The surface covered by this nanobody is built mostly from helices, with hydrophobic side chains lying among acidic and basic ones. It belongs to a TIGR02444 family protein from Gallaecimonas.

The target sequence: MSETFWDYCLLVYPQWEKQLLAWQQSHELDLNLYLLAAWLDEEELYLEQATWLALLSESRRIQAQWLAPYRALRHSLKGEVSQERYQELKAMELRLEREAQRQYQALVGRDPSAQDYPQNKAAGPKNLPRLKALYQLP

The starting nanobody: EVQLVESGGGLVQPGRSLTLSCAASGFTFSDAGMGWYRQAPGKQRELVAAITAPGGFRADSVKGRFTISRDNAKNSIYLQMNSLRPEDTALYYCAAWQYRLSDLVRYWGQGTQVTVSS

The predicted pose of the binder on its target:
Amino acid sequence: MSETFWDYCLLVYPQWEKQLLAWQQSHELDLNLYLLAAWLDEEELYLEQATWLALLSESRRIQAQWLAPYRALRHSLKGEVSQERYQELKAMELRLEREAQRQYQALVGRDPSAQDYPQNKAAGPKNLPRLKALYQLP
Amino acid sequence: EVQLVESGGGLVQPGRSLTLSCAASGFTFSDAGMGWYRQAPGKQRELVAAITAPGGFRADSVKGRFTISRDNAKNSIYLQMNSLRPEDTALYYCAAWQYRLSDLVRYWGQGTQVTVSS
Repeated sequence: MSETFWDYCLLVYPQWEKQLLAWQQSHELDLNLYLLAAWLDEEELYLEQATWLALLSESRRIQAQWLAPYRALRHSLKGEVSQERYQELKAMELRLEREAQRQYQALVGRDPSAQDYPQNKAAGPKNLPRLKALYQLP
Repeated sequence: EVQLVESGGGLVQPGRSLTLSCAASGFTFSDAGMGWYRQAPGKQRELVAAITAPGGFRADSVKGRFTISRDNAKNSIYLQMNSLRPEDTALYYCAAWQYRLSDLVRYWGQGTQVTVSS
């Protein structure tokens, strides 16, 4: 059964959280890209290596330009603003994460091999092993 | 304030059924993953079942015996536990999580005890 990427992330995250957060800390892994690669492998879709390189580049830009600065600001405001305001800041961070996911999915949509379903099972490593190699993960 | 309140635990004989309930408040229910964990004495907390849409996920050791369901109108999830065995004895926690908040602690209820014994 096909699920949206968002629903997939919500279902698998509690099982993978400990390992993924460790790799985020040790290798600067973008958890969204890891989960995207895993989801595309479940859907039997293949992205070309050039598309993965573009996704990695976009992830680094998004993290540097708005996700990391926003997160730092929210942390600095903990205890400085009301609980209601702090919850609004957390809700906005979630919306920014979902915006990052949307931008990654747009890059996926530009890859014609991702839409050519049966042929995307060509020989060679699937998406997740190739992404792990780009991050130098075991 | 996020609150998760479990109910429905208790002492039951092997082979009987229980339904656990978890009422949630203080977050956007449709944007959260929710589920049940359990922790038996001397064991680590383990995921039992999770749900975001029809079909959900269940742990293999209880597959076919436990069913998770969701009622968005009541902001609640349920765990139907059938054919209970002594090894199901544990403190059962409702949990909710949002994907990828860097300092987000997963939200936990206080737990409801399920004890299966003769």

Every structure and outcome here came from computational prediction of the complex, with nothing measured. Residues are numbered sequentially along each chain, without an antibody numbering scheme. Each round altered the working design, meaning the best nanobody so far.

Round 1 swapped Thr52 to Ile in CDR2 and Tyr107 to Thr in CDR3, and scored below the start. Thr52 had rested against the target's Leu11, while Tyr107 had no consistent partner. The variant could not be placed reliably on the target, so the cause stayed unclear.

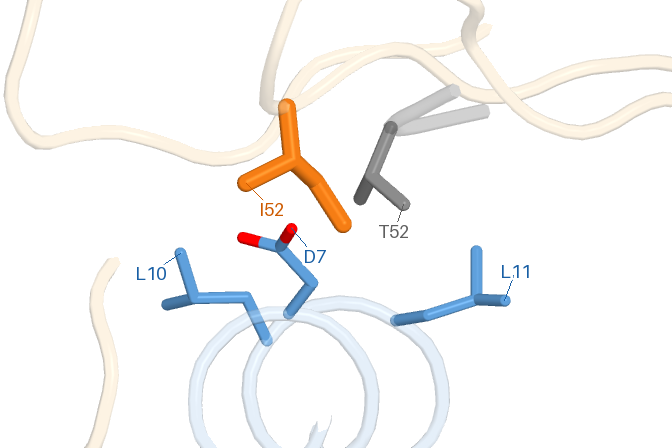
Thr52 to Ile near target Asp7, Leu10 and Leu11, with the old side chain gray, the new one orange and target residues blue. These views use one predicted model apiece and draw its polar contacts as dashes; the text counts only contacts that most of the models share.

Round 2 changed Leu101 to Ser and Val105 to Trp, both in CDR3, and the pair was expected to help. Leu101 had leaned on target Glu93, and Val105 had made no lasting contact. Both replacements only grazed target Lys90, with Ser101 also brushing Tyr13. The binder's Arg100 gained a hydrogen bond to target Gln24, while its Asp31 lost a salt bridge to target Arg98. The benefit may have come from the loop resettling. Both swaps were kept.

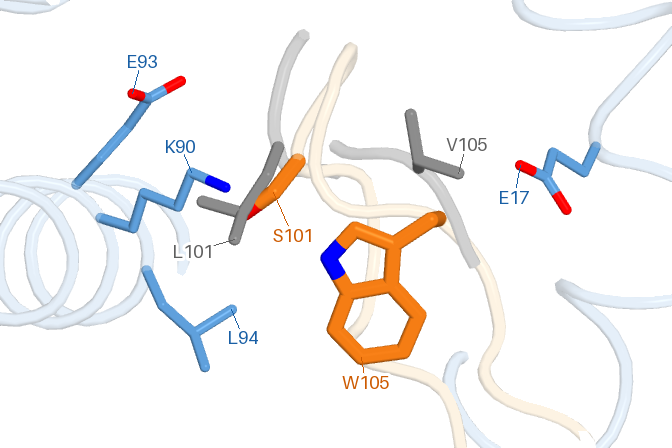
Leu101 to Ser and Val105 to Trp, with target Glu17, Lys90, Glu93 and Leu94.

In round 3, Tyr99 to Met and Arg100 to Gln in CDR3 scored below the working design. Methionine preserved much of the tyrosine's packing but lost the contact with target Trp6 and the hydrogen bond to Asn32. Glutamine gave up the salt bridge to target Glu97. Either loss could have outweighed the new hydrogen bonds made by Gln100 and neighboring Ser101.

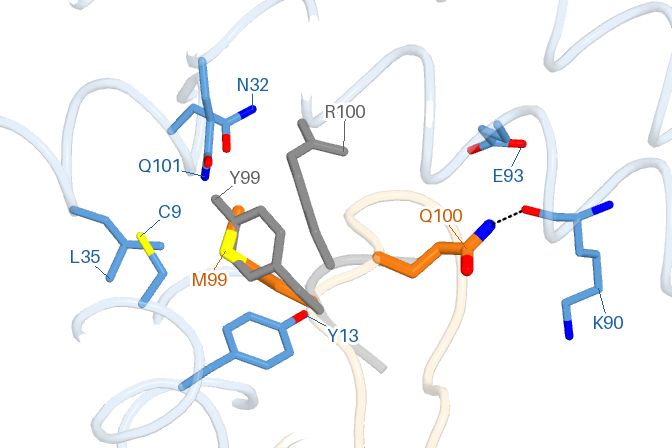
Tyr99 to Met and Arg100 to Gln, with target residues including Cys9, Tyr13, Asn32 and Lys90.

Round 4 tried Asp31 to Asn in CDR1 with Trp105 to Leu, and came out about level. Position 31 traded packing against target Leu94 for a hydrogen bond to Arg98, and leucine at 105 made only glancing contact, as tryptophan had. Neither swap was adopted.

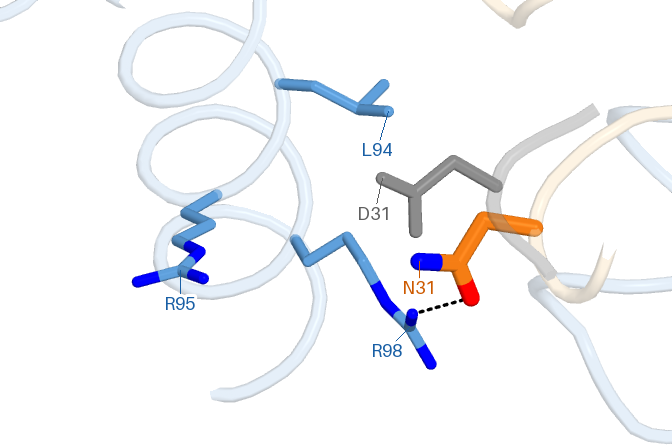
Asp31 to Asn beside target Leu94, Arg95 and Arg98.

Round 5 swapped Pro54 to Ser in CDR2 and scored far above the working design. Proline had no regular contact, whereas serine hydrogen-bonded to target Asp7, and the binder's Thr52 settled against that same aspartate. The hydroxyl may have contributed, but so may the release of proline's constraint on the backbone. Ser54 was carried forward.

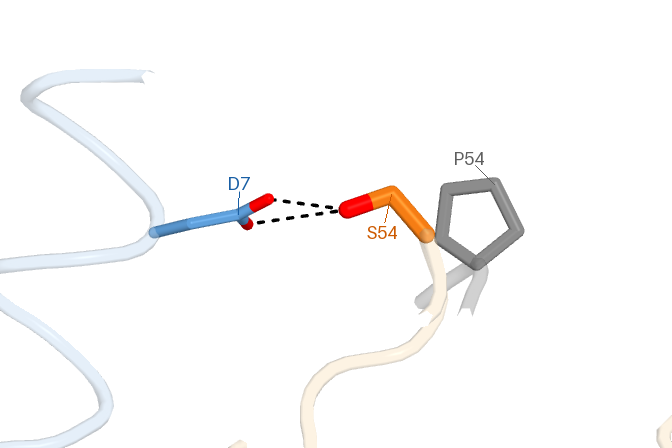
Pro54 to Ser beside target Asp7.

Round 6 combined Ile51 to Tyr in CDR2 with Ser101 to Lys, and was expected to hurt badly. Ile51 had only skimmed target Leu11, and the backbone of Ser101 had hydrogen-bonded to target Tyr13. No dependable complex emerged. Both replacements were larger, making crowding plausible, though neither could be blamed alone.

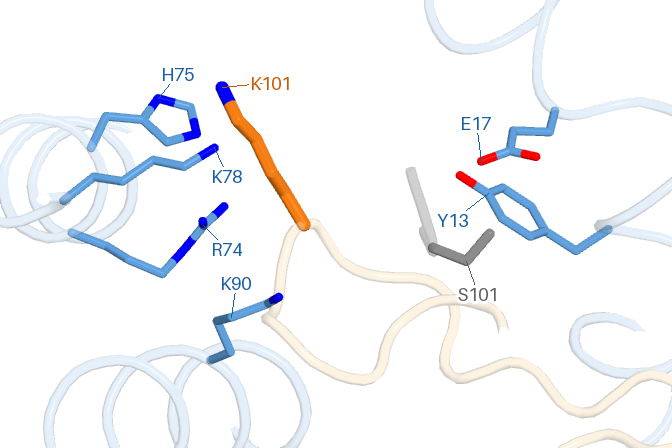
Ser101 to Lys, overlaid on the earlier design's pose, near target Tyr13, Glu17, Arg74 and Lys90.

In round 7, the CDR3 swaps Trp97 to Val and Ser101 to Trp scored far below the working design. Trp97 had lain against target Pro14 and hydrogen-bonded to the backbone of Leu10, a bond that valine's side chain cannot make. That loss or the bulk at 101 might explain the result, but the variant's placement was too uncertain to tell.

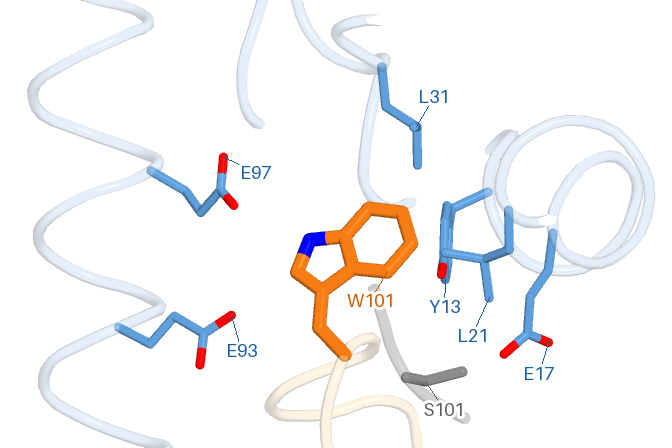
Ser101 to Trp, overlaid on the earlier design's pose, near target Tyr13, Leu21, Leu31 and Glu97.

Round 8 paired Thr52 to Ile with Leu104 to Tyr in CDR3 and made little predicted difference. Isoleucine covered target Asp7, Leu10 and Leu11 as threonine had, without the hydrogen bond to Asp7. Tyr104 left target Lys90 for faint contact with Tyr13 and Glu17. Neither was kept, though the tolerance of Ile52 suggested that packing mattered more there than the hydroxyl.

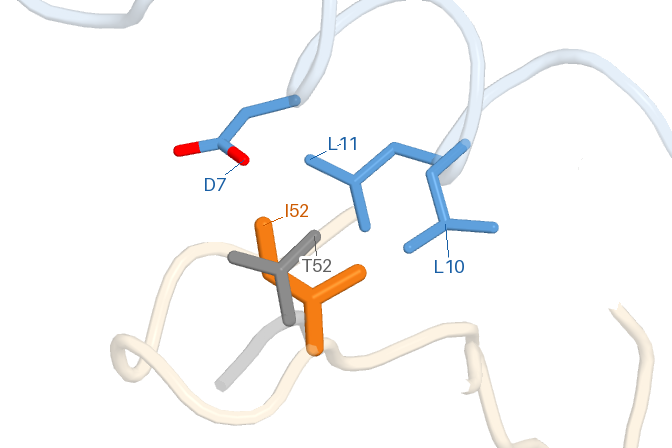
Thr52 to Ile against target Asp7, Leu10 and Leu11.

Round 9 took Thr52 to Asp and Arg58 to Tyr in CDR2, and fell far below the working design. Arg58 had formed salt bridges with target Glu3 and Glu42 and lain against Tyr8 and Leu11. The variant had no trustworthy placement. Charge was a likely culprit, since the swaps removed a positive group and added a negative one beside an acidic patch.

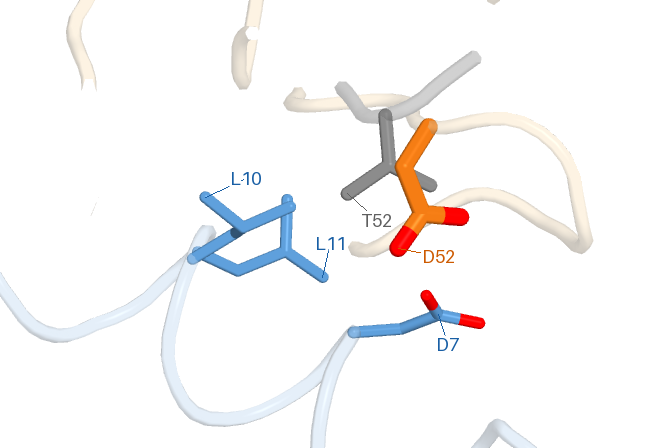
Thr52 to Asp near target Asp7, Leu10 and Leu11.

In round 10, Arg100 to Ile and Asp103 to Gly in CDR3 scored above the working design. Salt bridges from Arg100 to target Glu97 and from Asp103 to target Arg74 disappeared. Instead, Ile100 sat against target Glu93 and Leu94, and Gly103 lay lightly by Tyr13, Glu17 and Leu21. The binder's Tyr99 and Ser101 gained contacts with target Glu97, and its Leu104 reached target Pro14. This looked like a repositioning of the loop, perhaps eased by glycine's flexibility. Both swaps went forward.

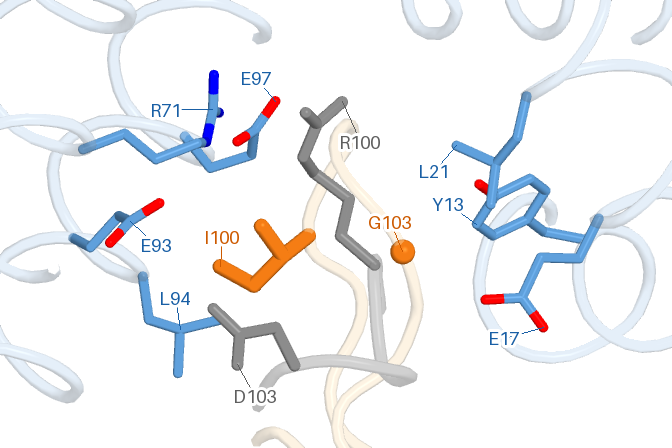
Arg100 to Ile and Asp103 to Gly, with target residues including Tyr13, Glu17, Glu93 and Leu94.

Round 11 tested Ala32 to Met in CDR1 with Ser101 to Thr, and the result was roughly a tie. Position 32 stayed at the fringe of target Leu10. Threonine retained serine's hydrogen bonds to target Gln24 and Glu97 and added contacts with Leu31 and Arg71. Losses elsewhere, including the bond from binder Ser102 to target Arg71, may have offset these gains. The working design stood.

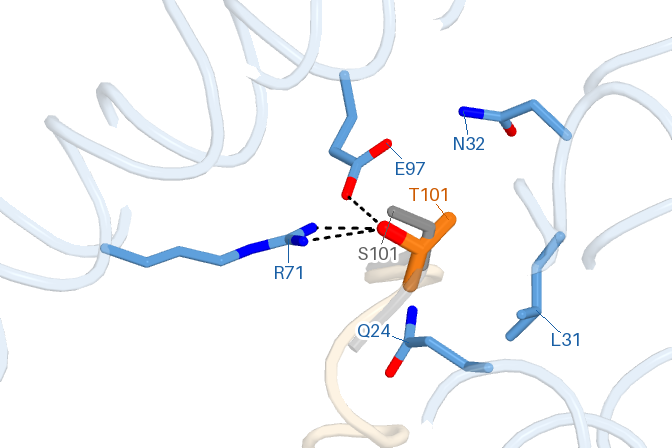
Ser101 to Thr among target Gln24, Leu31, Asn32, Arg71 and Glu97.

Round 12 made the Arg58 to Tyr swap alone, and it was expected to hurt. The salt bridges to target Glu3 and Glu42 vanished along with the packing against Leu11, and tyrosine found no stable partner. With the swap isolated, the positive charge at 58 looked valuable in its own right.

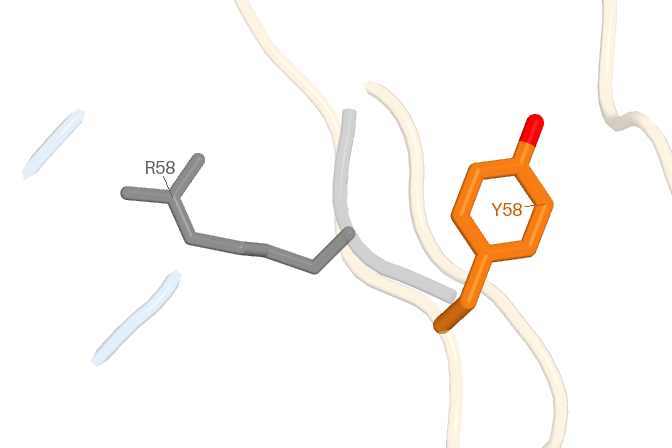
Arg58 to Tyr, with the old binder overlaid on the new pose and no target residue near enough to draw.

In round 13, Leu104 to Asp scored below the working design. Leucine had by now nestled against target Tyr13, Pro14 and Glu17, with a backbone hydrogen bond to Glu17. Aspartate exchanged all of that for a salt bridge with target Arg74, apparently too little to repay the lost packing.

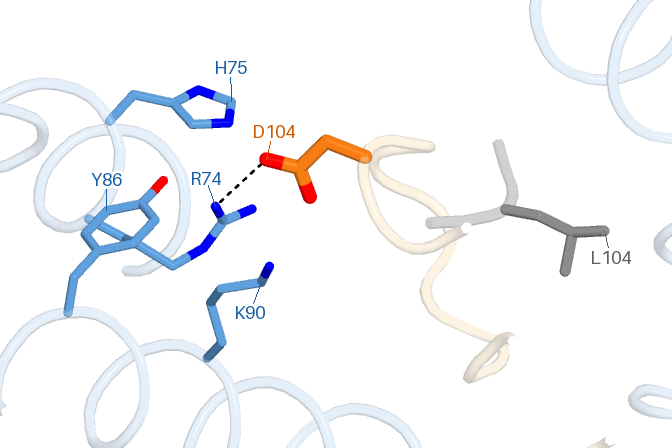
Leu104 to Asp, with the old binder overlaid on the new pose, near target Arg74, His75, Tyr86 and Lys90.

Round 14 brought Ser54 to Asn and Tyr99 to His, which together were expected to hurt. Asparagine maintained the hydrogen bond to target Asp7. Histidine still bonded to target Asn32 and touched Cys9 and Tyr13, but no longer reached Trp6, Leu35 or Glu97. The smaller ring seemed the likelier cause, although it was not tested alone.

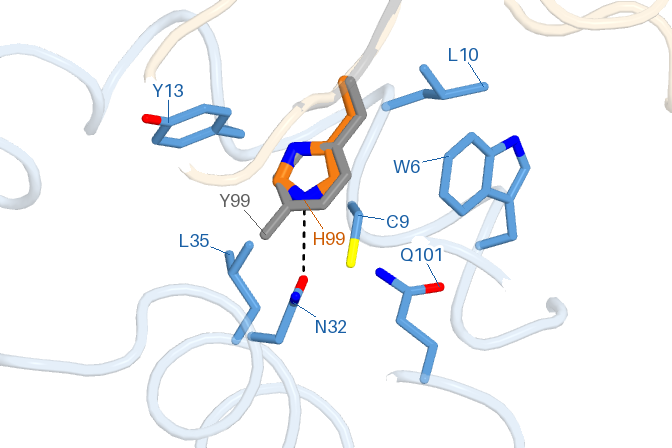
Tyr99 to His among target residues including Trp6, Cys9, Tyr13, Asn32 and Leu35.

Round 15 swapped Ser54 to Ala and Ile100 to Arg, and came out above the working design. Alanine lost the hydrogen bond to target Asp7, hinting that the gain in round 5 owed much to removing proline. Arginine kept isoleucine's packing against target Glu93 and Leu94, extended it to Glu97 and formed a salt bridge with Glu93, despite the nearby positive charges of target Arg71 and Arg74. The binder's Trp105 also gained packing against target Arg74 and Leu94. Both swaps were kept.

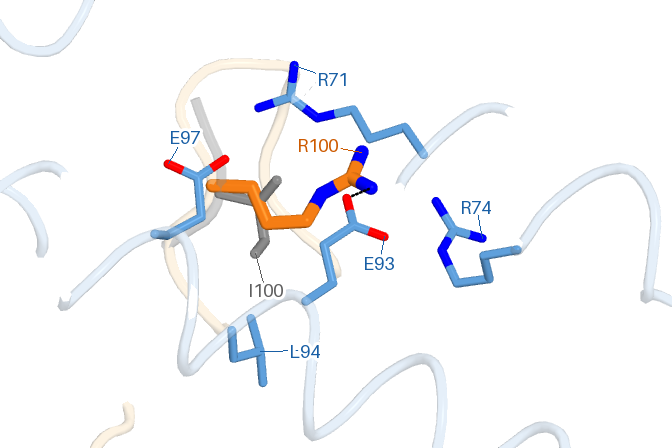
Ile100 to Arg among target Arg71, Arg74, Glu93, Leu94 and Glu97.

Round 16 changed Asp31 to Phe and Gly33 to Ile in CDR1, and scored far below the working design. Asp31 had been paired with target Arg98, and Gly33 had just reached target Leu10. The prediction gave no convincing arrangement for the variant. Losing the salt bridge or adding a branched side chain where there had been none could each have contributed.

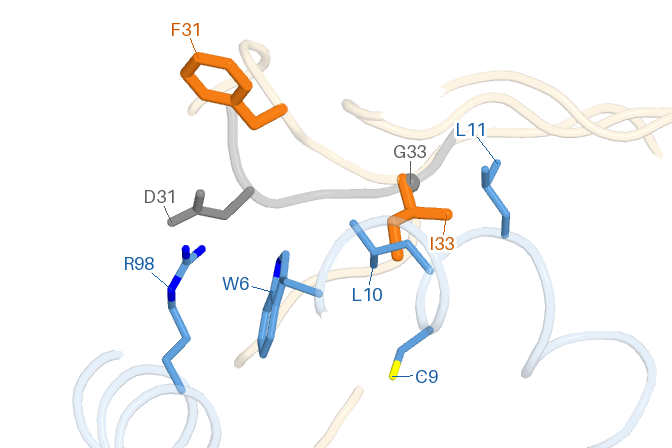
Gly33 to Ile and Asp31 to Phe, overlaid on the earlier design's pose, near target Trp6, Cys9, Leu10, Leu11 and Arg98.

The best design overall was the one from round 15, which scored far above the start and had a confidently predicted interface. Its net changes were Pro54 to Ala, Leu101 to Ser, Asp103 to Gly and Val105 to Trp.

Its sequence: EVQLVESGGGLVQPGRSLTLSCAASGFTFSDAGMGWYRQAPGKQRELVAAITAAGGFRADSVKGRFTISRDNAKNSIYLQMNSLRPEDTALYYCAAWQYRSSGLWRYWGQGTQVTVSS

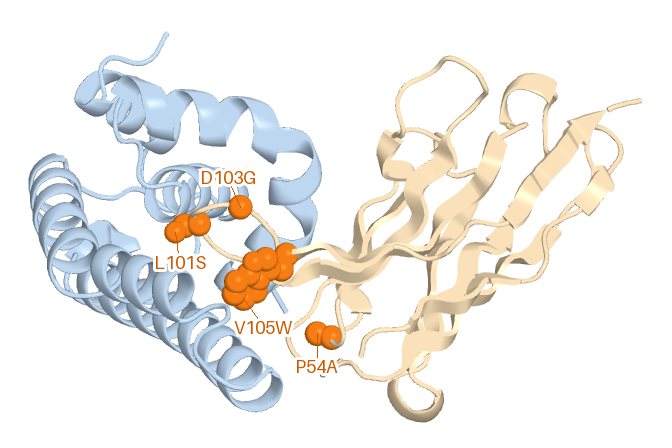
The whole final complex, with the target pale blue, the binder pale orange and side chains that differ from the start as orange spheres.

Against this target, the predictions favored a CDR3 that combined large packing residues with small ones between them. Tyr99 spanned target Trp6, Cys9, Tyr13 and Leu35 while hydrogen-bonding to Asn32. Trp97 and a hydrophobic Leu104 covered the area around target Pro14, and Trp105 lay across target Arg74, Lys90, Glu93 and Leu94. The preferred loop had a small polar serine or threonine at 101, glycine at 103, and arginine at 100 facing target Glu93.

Around that core, the favored designs matched charges, with binder Arg58 meeting target Glu3 and Glu42, binder Asp31 meeting Arg98, and binder Arg106, never varied, meeting Glu17. Position 52 accepted threonine or isoleucine, and position 54 did well with serine or alanine. The predictions argued most directly against proline at 54, tyrosine at 58 and aspartate at 104. On the weaker evidence of paired swaps, they also discouraged shrinking Trp97 or Tyr99, placing an acid at 52, and adding bulk at 31, 33, 51 or 101.